# Mutations at the interface of a nanobody designed against an archaeal RelE/StbE toxin

The starting design was a 119-residue nanobody (VHH), modelled with all three CDR loops against a surface of helices and strands on its target, an archaeal RelE/StbE replicon stabilization toxin. All structures and outcomes here were computed, and none was tested by experiment.

Target sequence: MTFKVLLDEEAYKNLKKLDHSVNLYIRSWLRKNLEGCEDPRIHGKELKGQYAGIWRYRVGDYRVCAQIRESESVILVVAIRHRSKAYGK

Starting nanobody: QVQLQESGGGLVQPGGSLRLSCAASGFDFDAFGMSWVRQAPGEGREWVSTIYAILESKYYADSVKGRFTIARDNVKNTLYLLMDSLKSDDTAVYYCARQSWGSIRFAYWGQGTQVTVSS

A model of the two together, with the target as the first chain:
Amino acid sequence: MTFKVLLDEEAYKNLKKLDHSVNLYIRSWLRKNLEGCEDPRIHGKELKGQYAGIWRYRVGDYRVCAQIRESESVILVVAIRHRSKAYGK
Amino acid sequence: QVQLQESGGGLVQPGGSLRLSCAASGFDFDAFGMSWVRQAPGEGREWVSTIYAILESKYYADSVKGRFTIARDNVKNTLYLLMDSLKSDDTAVYYCARQSWGSIRFAYWGQGTQVTVSS
């Protein structure tokens, strides 16, 4: 069983705002590490507290946050943020 | 308003080829996954192929693998299905469908184009 990467509207907007080279780098990382993978948890870390159930992936200076939807075999990306903004800044 | 208009269907002999097109308007085409779904007479709808947004990974039903190719042109806002080695079992109305945000479920459908494979 392999997972498919989808973006919600907010994550899509995050990605589209990024400089072209950063955008391509993040897409390449997602394609290599998450698209078609059997276990998306290997590449990331589950957040705690109010964000429990959200998985965070480190992609260069950016953080990709996603929900893993097992029943649909979907990794839903919900945010793409620079690491400096990911901690309430 | 979201609009999806299929074209390119027709009558073809077994072993022949067709290219279906789906012209899309009213939304940011590159933001959404797109699919082809077909319905044969007296049958339910059968998923044929999907090309996802952003990463553009492609998936096919087993019944069409190696014979059909899905593609998208984000400049022309057009989805394609290249159908080769057509069989009588491929006879159906073919629908273009757009996914919902963050979902593999389809939110919008075209009106369909008829493909008939007959000797």

Residues are numbered sequentially along each chain, not by an antibody scheme. In the binder's CDR1, D28, D30 and A31 gathered around target Y12. In CDR2, Y52 lay on target K4 and L6, I54 and L55 covered a patch including target V5, L7, R27 and L30, and S57 and Y59 hydrogen-bonded to target E35. From CDR3, W101 rested against target D8, E9 and Y12. Each mutant was made from, and compared with, the best design so far, called the incumbent.

## 1. A31->M

A31->M in CDR1 was predicted to be damaging and was discarded. Alanine had sat against target Y12, whereas the methionine mutant could not be placed reliably on the target. The longer side chain may have lacked room beside the tyrosine ring.

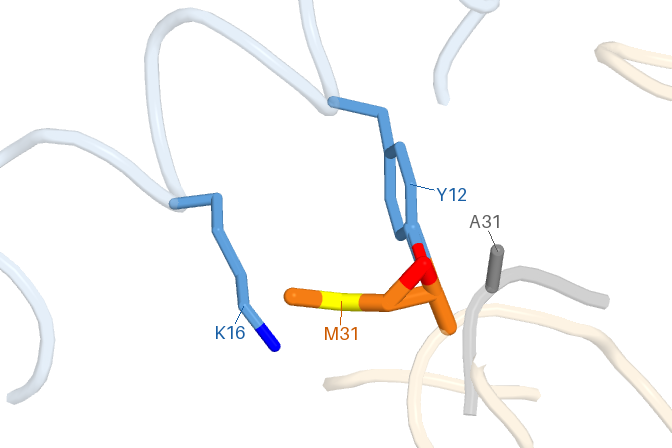
Binder A31->M near target Y12 and K16, with the old side chain in gray, the new one in orange and target residues in blue. Here and below, any dashes link polar atoms that lie close in one sampled model; some don't hold up in repeat predictions, and the text doesn't count them.

## 2. S57->T

The CDR2 mutation S57->T was predicted to be tolerated, with no clear change, so the starting design remained the incumbent. Threonine stayed against target E35 but lacked the hydrogen bond that serine had made. That bond appeared dispensable here, at least with a small, neutral replacement.

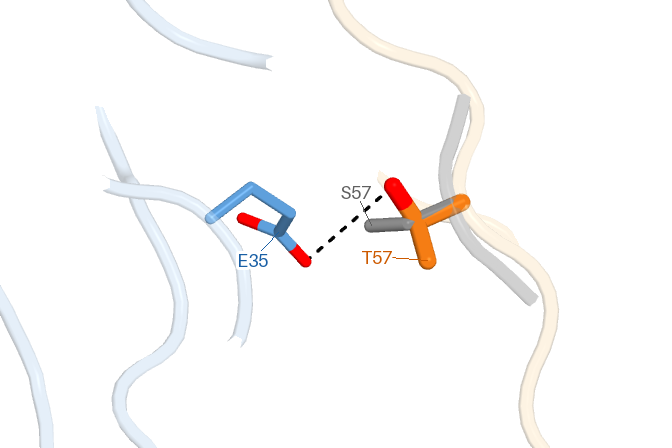
Binder S57->T beside target E35.

## 3. I54->V

Shortening a CDR2 side chain by I54->V was predicted to be advantageous, and this mutant became the incumbent. Valine kept isoleucine's contacts with target L7, Y12 and R27, no longer reached L15, and gained a backbone hydrogen bond to R27. Binder D30 meanwhile lost its hydrogen bond to target Y12. Valine is also hydrophobic and β-branched but has one carbon fewer, which may have let the loop settle more comfortably.

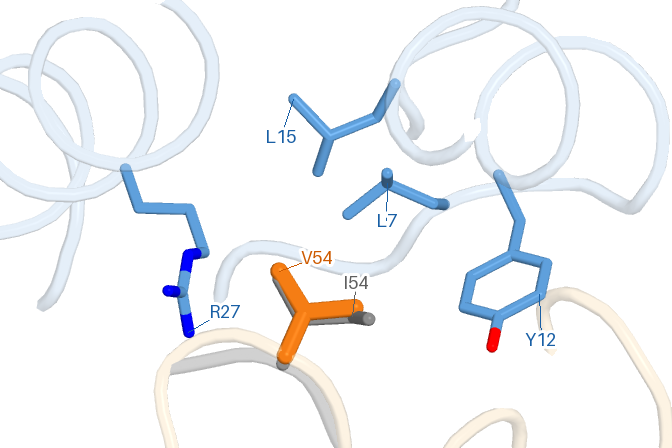
Binder I54->V among target L7, Y12, L15 and R27.

## 4. A31->F

A31->F was predicted to be strongly damaging and was not kept. Where the alanine methyl group had met target Y12, a phenyl ring left the complex without a dependable model. As with methionine, crowding was a plausible cause, and a rigid ring would be harder to accommodate than a flexible chain.

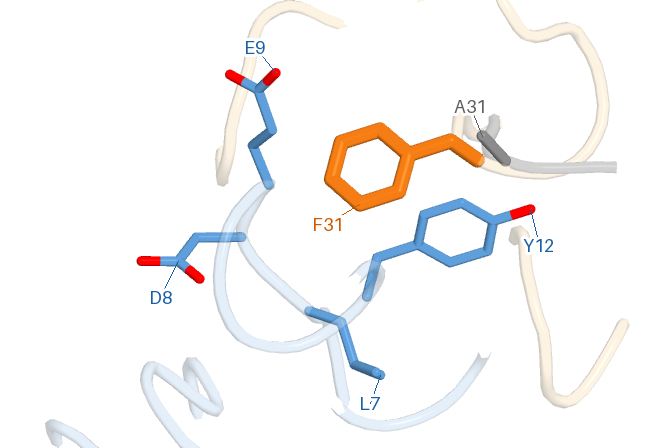
Binder A31->F with target L7, D8, E9 and Y12.

## 5. S57->D

The prediction for S57->D was severely damaging, and the incumbent stood. Serine had hydrogen-bonded to target E35, but no trustworthy arrangement emerged with aspartate. Because neutral threonine had been tolerated, repulsion between the new carboxylate and E35 was a likelier explanation than loss of the hydrogen bond.

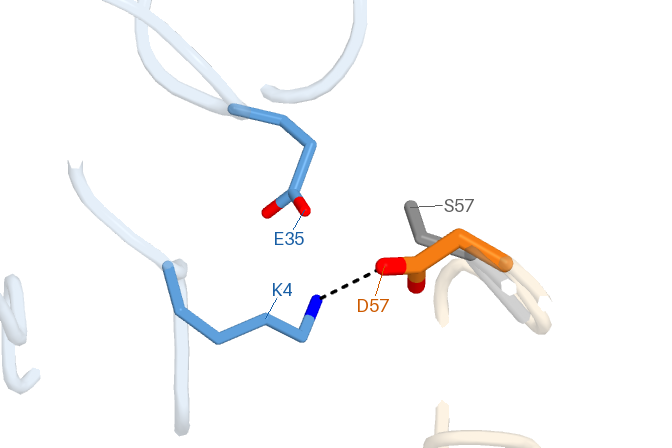
Binder S57->D near target K4 and E35.

## 6. V54->I + S100->G + W101->F + I104->L

The combination V54->I + S100->G + W101->F + I104->L was predicted to be damaging and was set aside. In the incumbent's CDR3, W101 had covered target D8, E9 and Y12, I104 had grazed target L6 and V74, and S100 had made no lasting contact. The mutant's placement was too uncertain to interpret. Undoing the favorable valine in CDR2, shrinking the aromatic ring or loosening CDR3 with glycine could each have contributed.

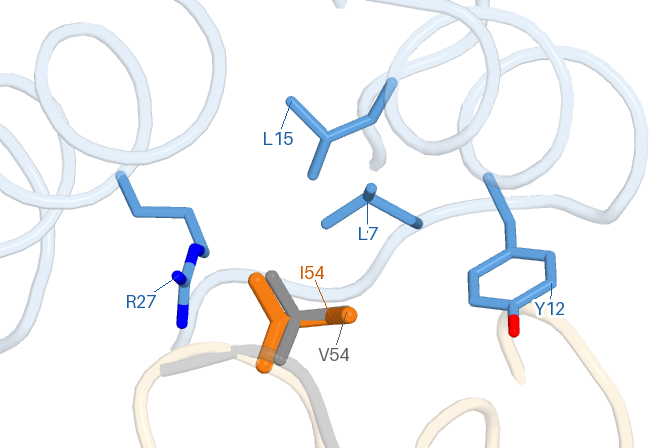
Binder V54->I with target L7, Y12, L15 and R27.

## 7. D30->W + A31->G

Together, D30->W + A31->G in CDR1 were predicted to be highly advantageous, and both were carried forward. Aspartate had only brushed target Y12, whereas tryptophan lay against both Y12 and R27. Glycine exchanged alanine's packing for a backbone hydrogen bond to Y12. Elsewhere, binder D28 regained its packing against that tyrosine, and binder V54 lost its backbone bond to target R27.

An indole offers a broad face to aromatic and arginine side chains, and removing the adjacent methyl group may have allowed a closer approach. Neither mutation was made alone, so the gain belonged to the pair.

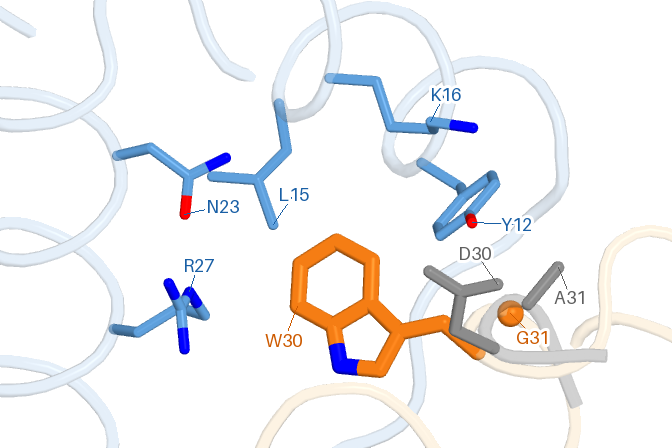
Binder D30->W + A31->G facing target Y12, L15, K16, N23 and R27.

## 8. S57->T + Q99->L + I104->T + F106->P

The mutant S57->T + Q99->L + I104->T + F106->P was predicted to be advantageous and replaced the incumbent. In this background, T57 retained both serine's packing and its hydrogen bond with target E35. In CDR3, T104 lightly touched target K4 as well as L6 and V74, while positions 99 and 106 had no persistent target contact before or after.

These contacts did not explain the gain. Since S57->T alone had been neutral earlier, an effect on the shape or stiffness of CDR3 was possible.

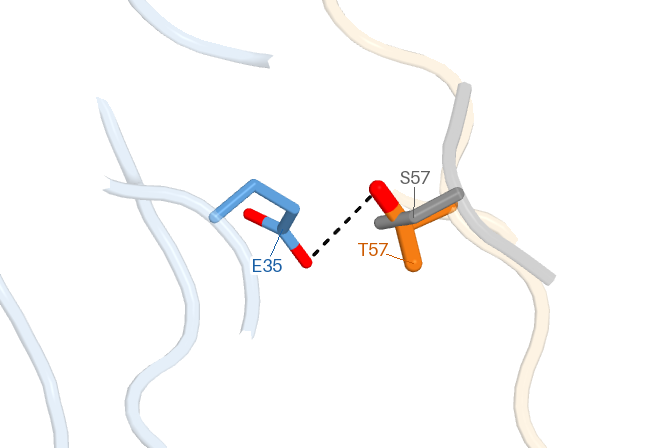
Binder S57->T next to target E35.

## 9. D28->N + G31->N + T57->V + G102->P

D28->N + G31->N + T57->V + G102->P was predicted to be very damaging and was rejected. In the incumbent, binder D28 formed a salt bridge with target K16 besides packing and hydrogen-bonding with Y12, which binder G31 now only skimmed. Binder T57 hydrogen-bonded to target E35, and the backbone of G102 in CDR3 bonded to that of target L7.

No reliable complex was obtained, and each mutation offered a possible cause. Asparagine removed the charge at 28 and added bulk at 31, valine lacked the hydroxyl at 57, and proline restricted the backbone at 102 while removing its amide hydrogen.

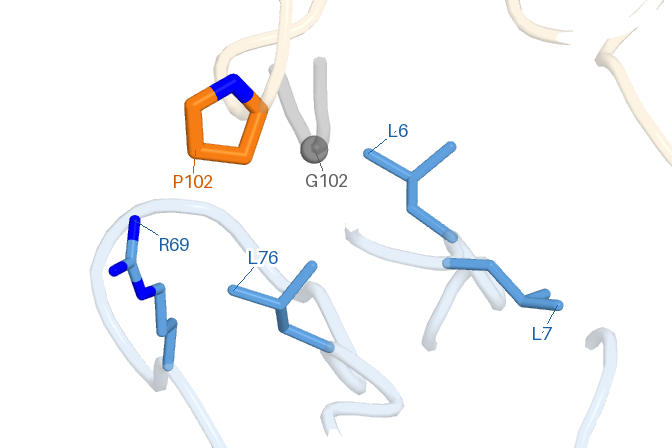
Binder G102->P near target L6, L7, R69 and L76.

## 10. Y52->E

In CDR2, Y52->E was predicted to be tolerated, but it brought no gain and was not adopted. Tyrosine's packing against target K4 and L6 disappeared, and glutamate sat near the like-charged target E35. Both changes looked unfavorable, so the contacts did not account for the neutral result. The tyrosine apparently contributed little that was essential.

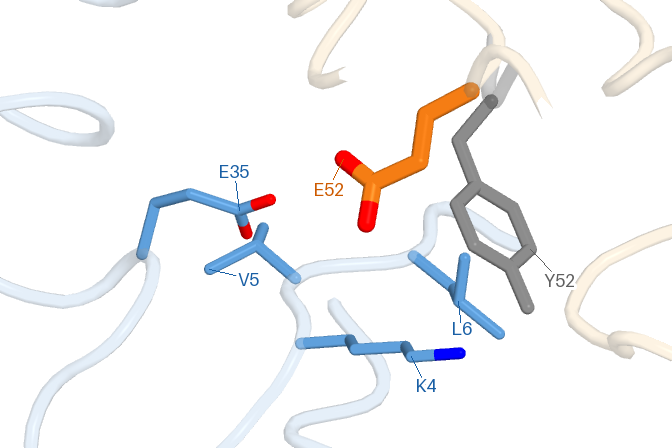
Binder Y52->E with target K4, V5, L6 and E35.

## 11. Y52->E + T104->L

Y52->E + T104->L was also predicted to be tolerated, leaving the incumbent in place. Glutamate again lay close to target E35. Leucine in CDR3 settled against target K4 and L6, which threonine had scarcely reached. Since Y52->E was neutral with or without it, this added hydrophobic contact seemed to be worth little.

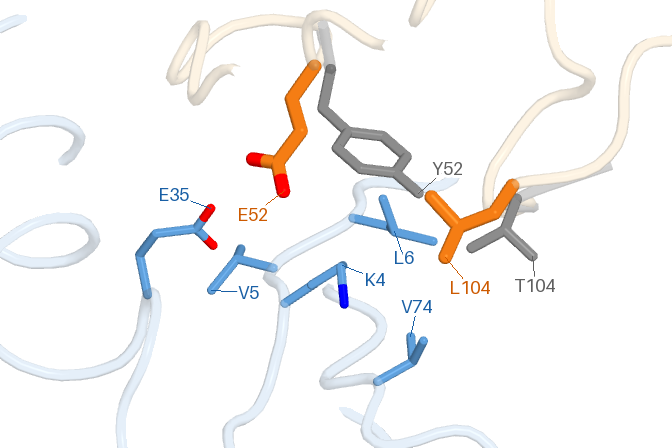
Binder Y52->E + T104->L beside target K4, V5, L6, E35 and V74.

## 12. W30->E

The CDR1 substitution W30->E was predicted to be tolerated, roughly matching the incumbent, which was retained. Tryptophan's packing against target Y12 and R27 gave way to a salt bridge with R27, and binder V54 recovered its backbone hydrogen bond to that arginine. Charge pairing thus appeared able to stand in for aromatic contact. Glutamate's extra methylene may have given it a reach that the original aspartate lacked, although the neighboring position 31 also differed.

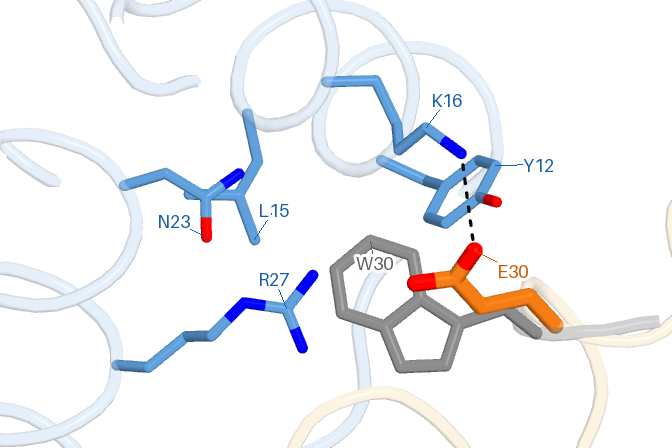
Binder W30->E facing target Y12, L15, K16, N23 and R27.

## 13. G31->F

Predicted to be strongly damaging, G31->F was dropped. Glycine had made only glancing contact with target Y12, and the phenylalanine mutant had no well-defined position on the target. This agreed with the earlier methionine and phenylalanine mutants and suggested that position 31 had to stay small, however little contact it made.

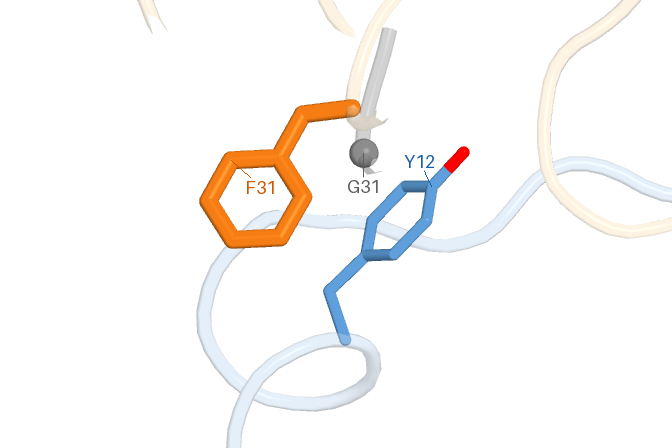
Binder G31->F beside target Y12.

## 14. L55->F + W101->R

The pair L55->F + W101->R was predicted to be severely damaging, and neither mutation was kept. Locally, both looked reasonable. Phenylalanine preserved leucine's contacts with target V5, R27, L30, R31 and E35 and added a backbone hydrogen bond to R31. Arginine still lay on target D8, E9 and Y12 and formed a salt bridge with E9.

The losses were elsewhere: binder D28, W30 and V54 ceased to pack against target Y12, R27 and L7, respectively. One or both replacements may have shifted the nanobody enough to outweigh the new bonds.

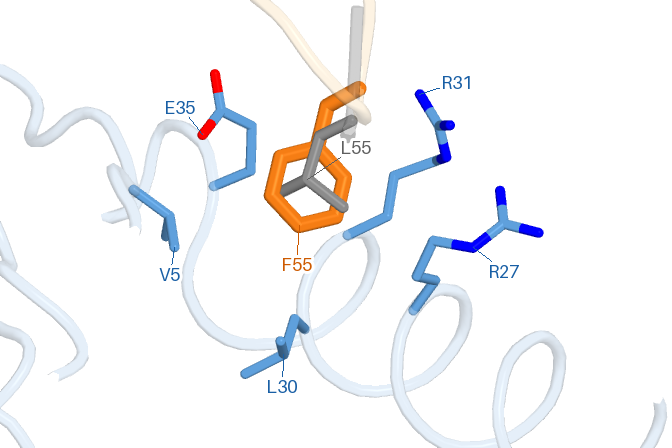
Binder L55->F among target V5, R27, L30, R31 and E35.

## 15. T57->K + W101->N

T57->K + W101->N was predicted to be highly damaging, so the incumbent was unchanged. Lysine touched target E35 but lost threonine's hydrogen bond and formed no salt bridge, despite its complementary charge. Asparagine reached target D8 and E9 but not Y12. Packing of binder W30 against target R27 and of binder V54 against target Y12 also disappeared, as did the backbone bond between binder G102 and target L7.

Every mutant that replaced W101 fared worse, suggesting that its large ring helped seat the loops, although it was never changed alone.

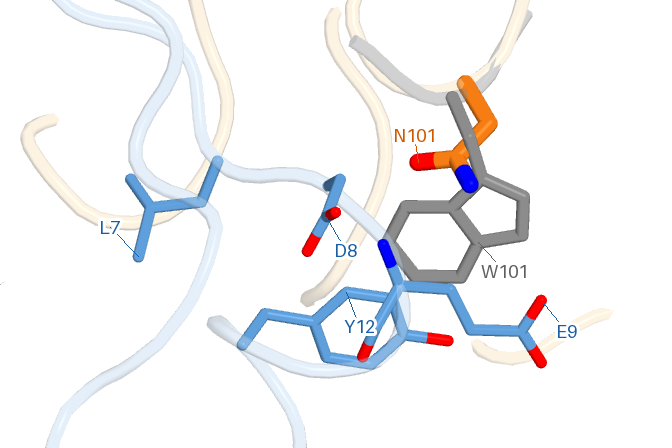
Binder W101->N with target L7, D8, E9 and Y12.

## 16. D28->H + Y59->W

For D28->H + Y59->W, the predicted effect was very damaging, and the mutant was discarded. Binder D28 had engaged target Y12 and K16, while Y59 had leaned on target K4 and hydrogen-bonded to E35. The new complex could not be modelled with confidence. Histidine removed the negative charge facing K16, and tryptophan replaced the phenol with a bulkier ring lacking its hydroxyl, so either could have been responsible.

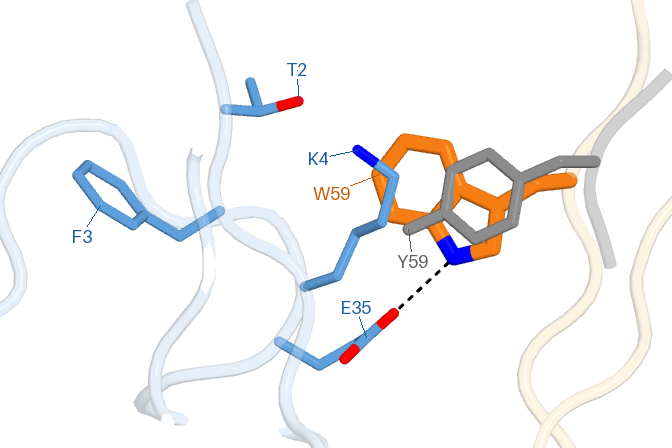
Binder Y59->W near target T2, F3, K4 and E35.

## The final design and what the predictions favor

The best design was mutant 8, which carried D30->W + A31->G + I54->V + S57->T + Q99->L + I104->T + F106->P relative to the start. Its interface was modelled confidently and was predicted to be far better than the original.

Final nanobody: QVQLQESGGGLVQPGGSLRLSCAASGFDFWGFGMSWVRQAPGEGREWVSTIYAVLETKYYADSVKGRFTIARDNVKNTLYLLMDSLKSDDTAVYYCARLSWGSTRPAYWGQGTQVTVSS

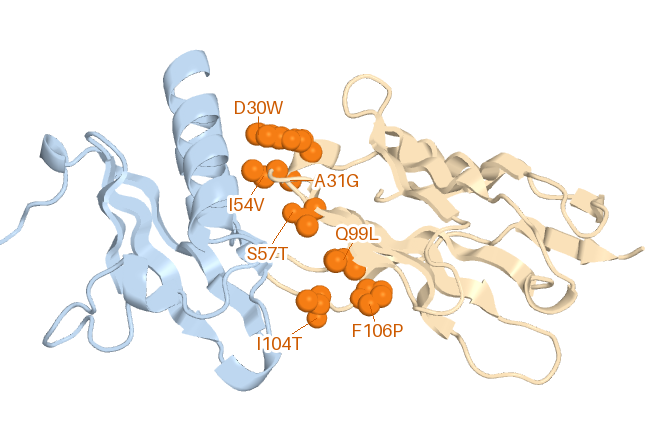
The final complex, with the target in pale blue, the binder in pale orange and side chains that differ from the start as orange spheres.

The predictions favored a binder that surrounded target Y12 without crowding it. This meant a very small residue at binder position 31, next to either tryptophan or glutamate at 30 to engage target R27. The best design also kept D28 against target Y12 and K16, W101 across target D8, E9 and Y12, and G102 bonded to the backbone of target L7. In CDR2, it placed compact hydrophobic residues, V54 and L55, on the patch around target V5, L7 and L30, and offered neutral hydroxyl groups from T57 and Y59 to target E35. Support for D28, L55, Y59, W101 and G102 came only from their contacts and from combined mutations. Binder positions 52 and 104 were more permissive.

The clearest things to avoid were bulk at binder position 31 and negative charge at 57. More tentatively, the predictions disfavored replacing W101 or gaining a local bond at the expense of packing across the neighboring loops.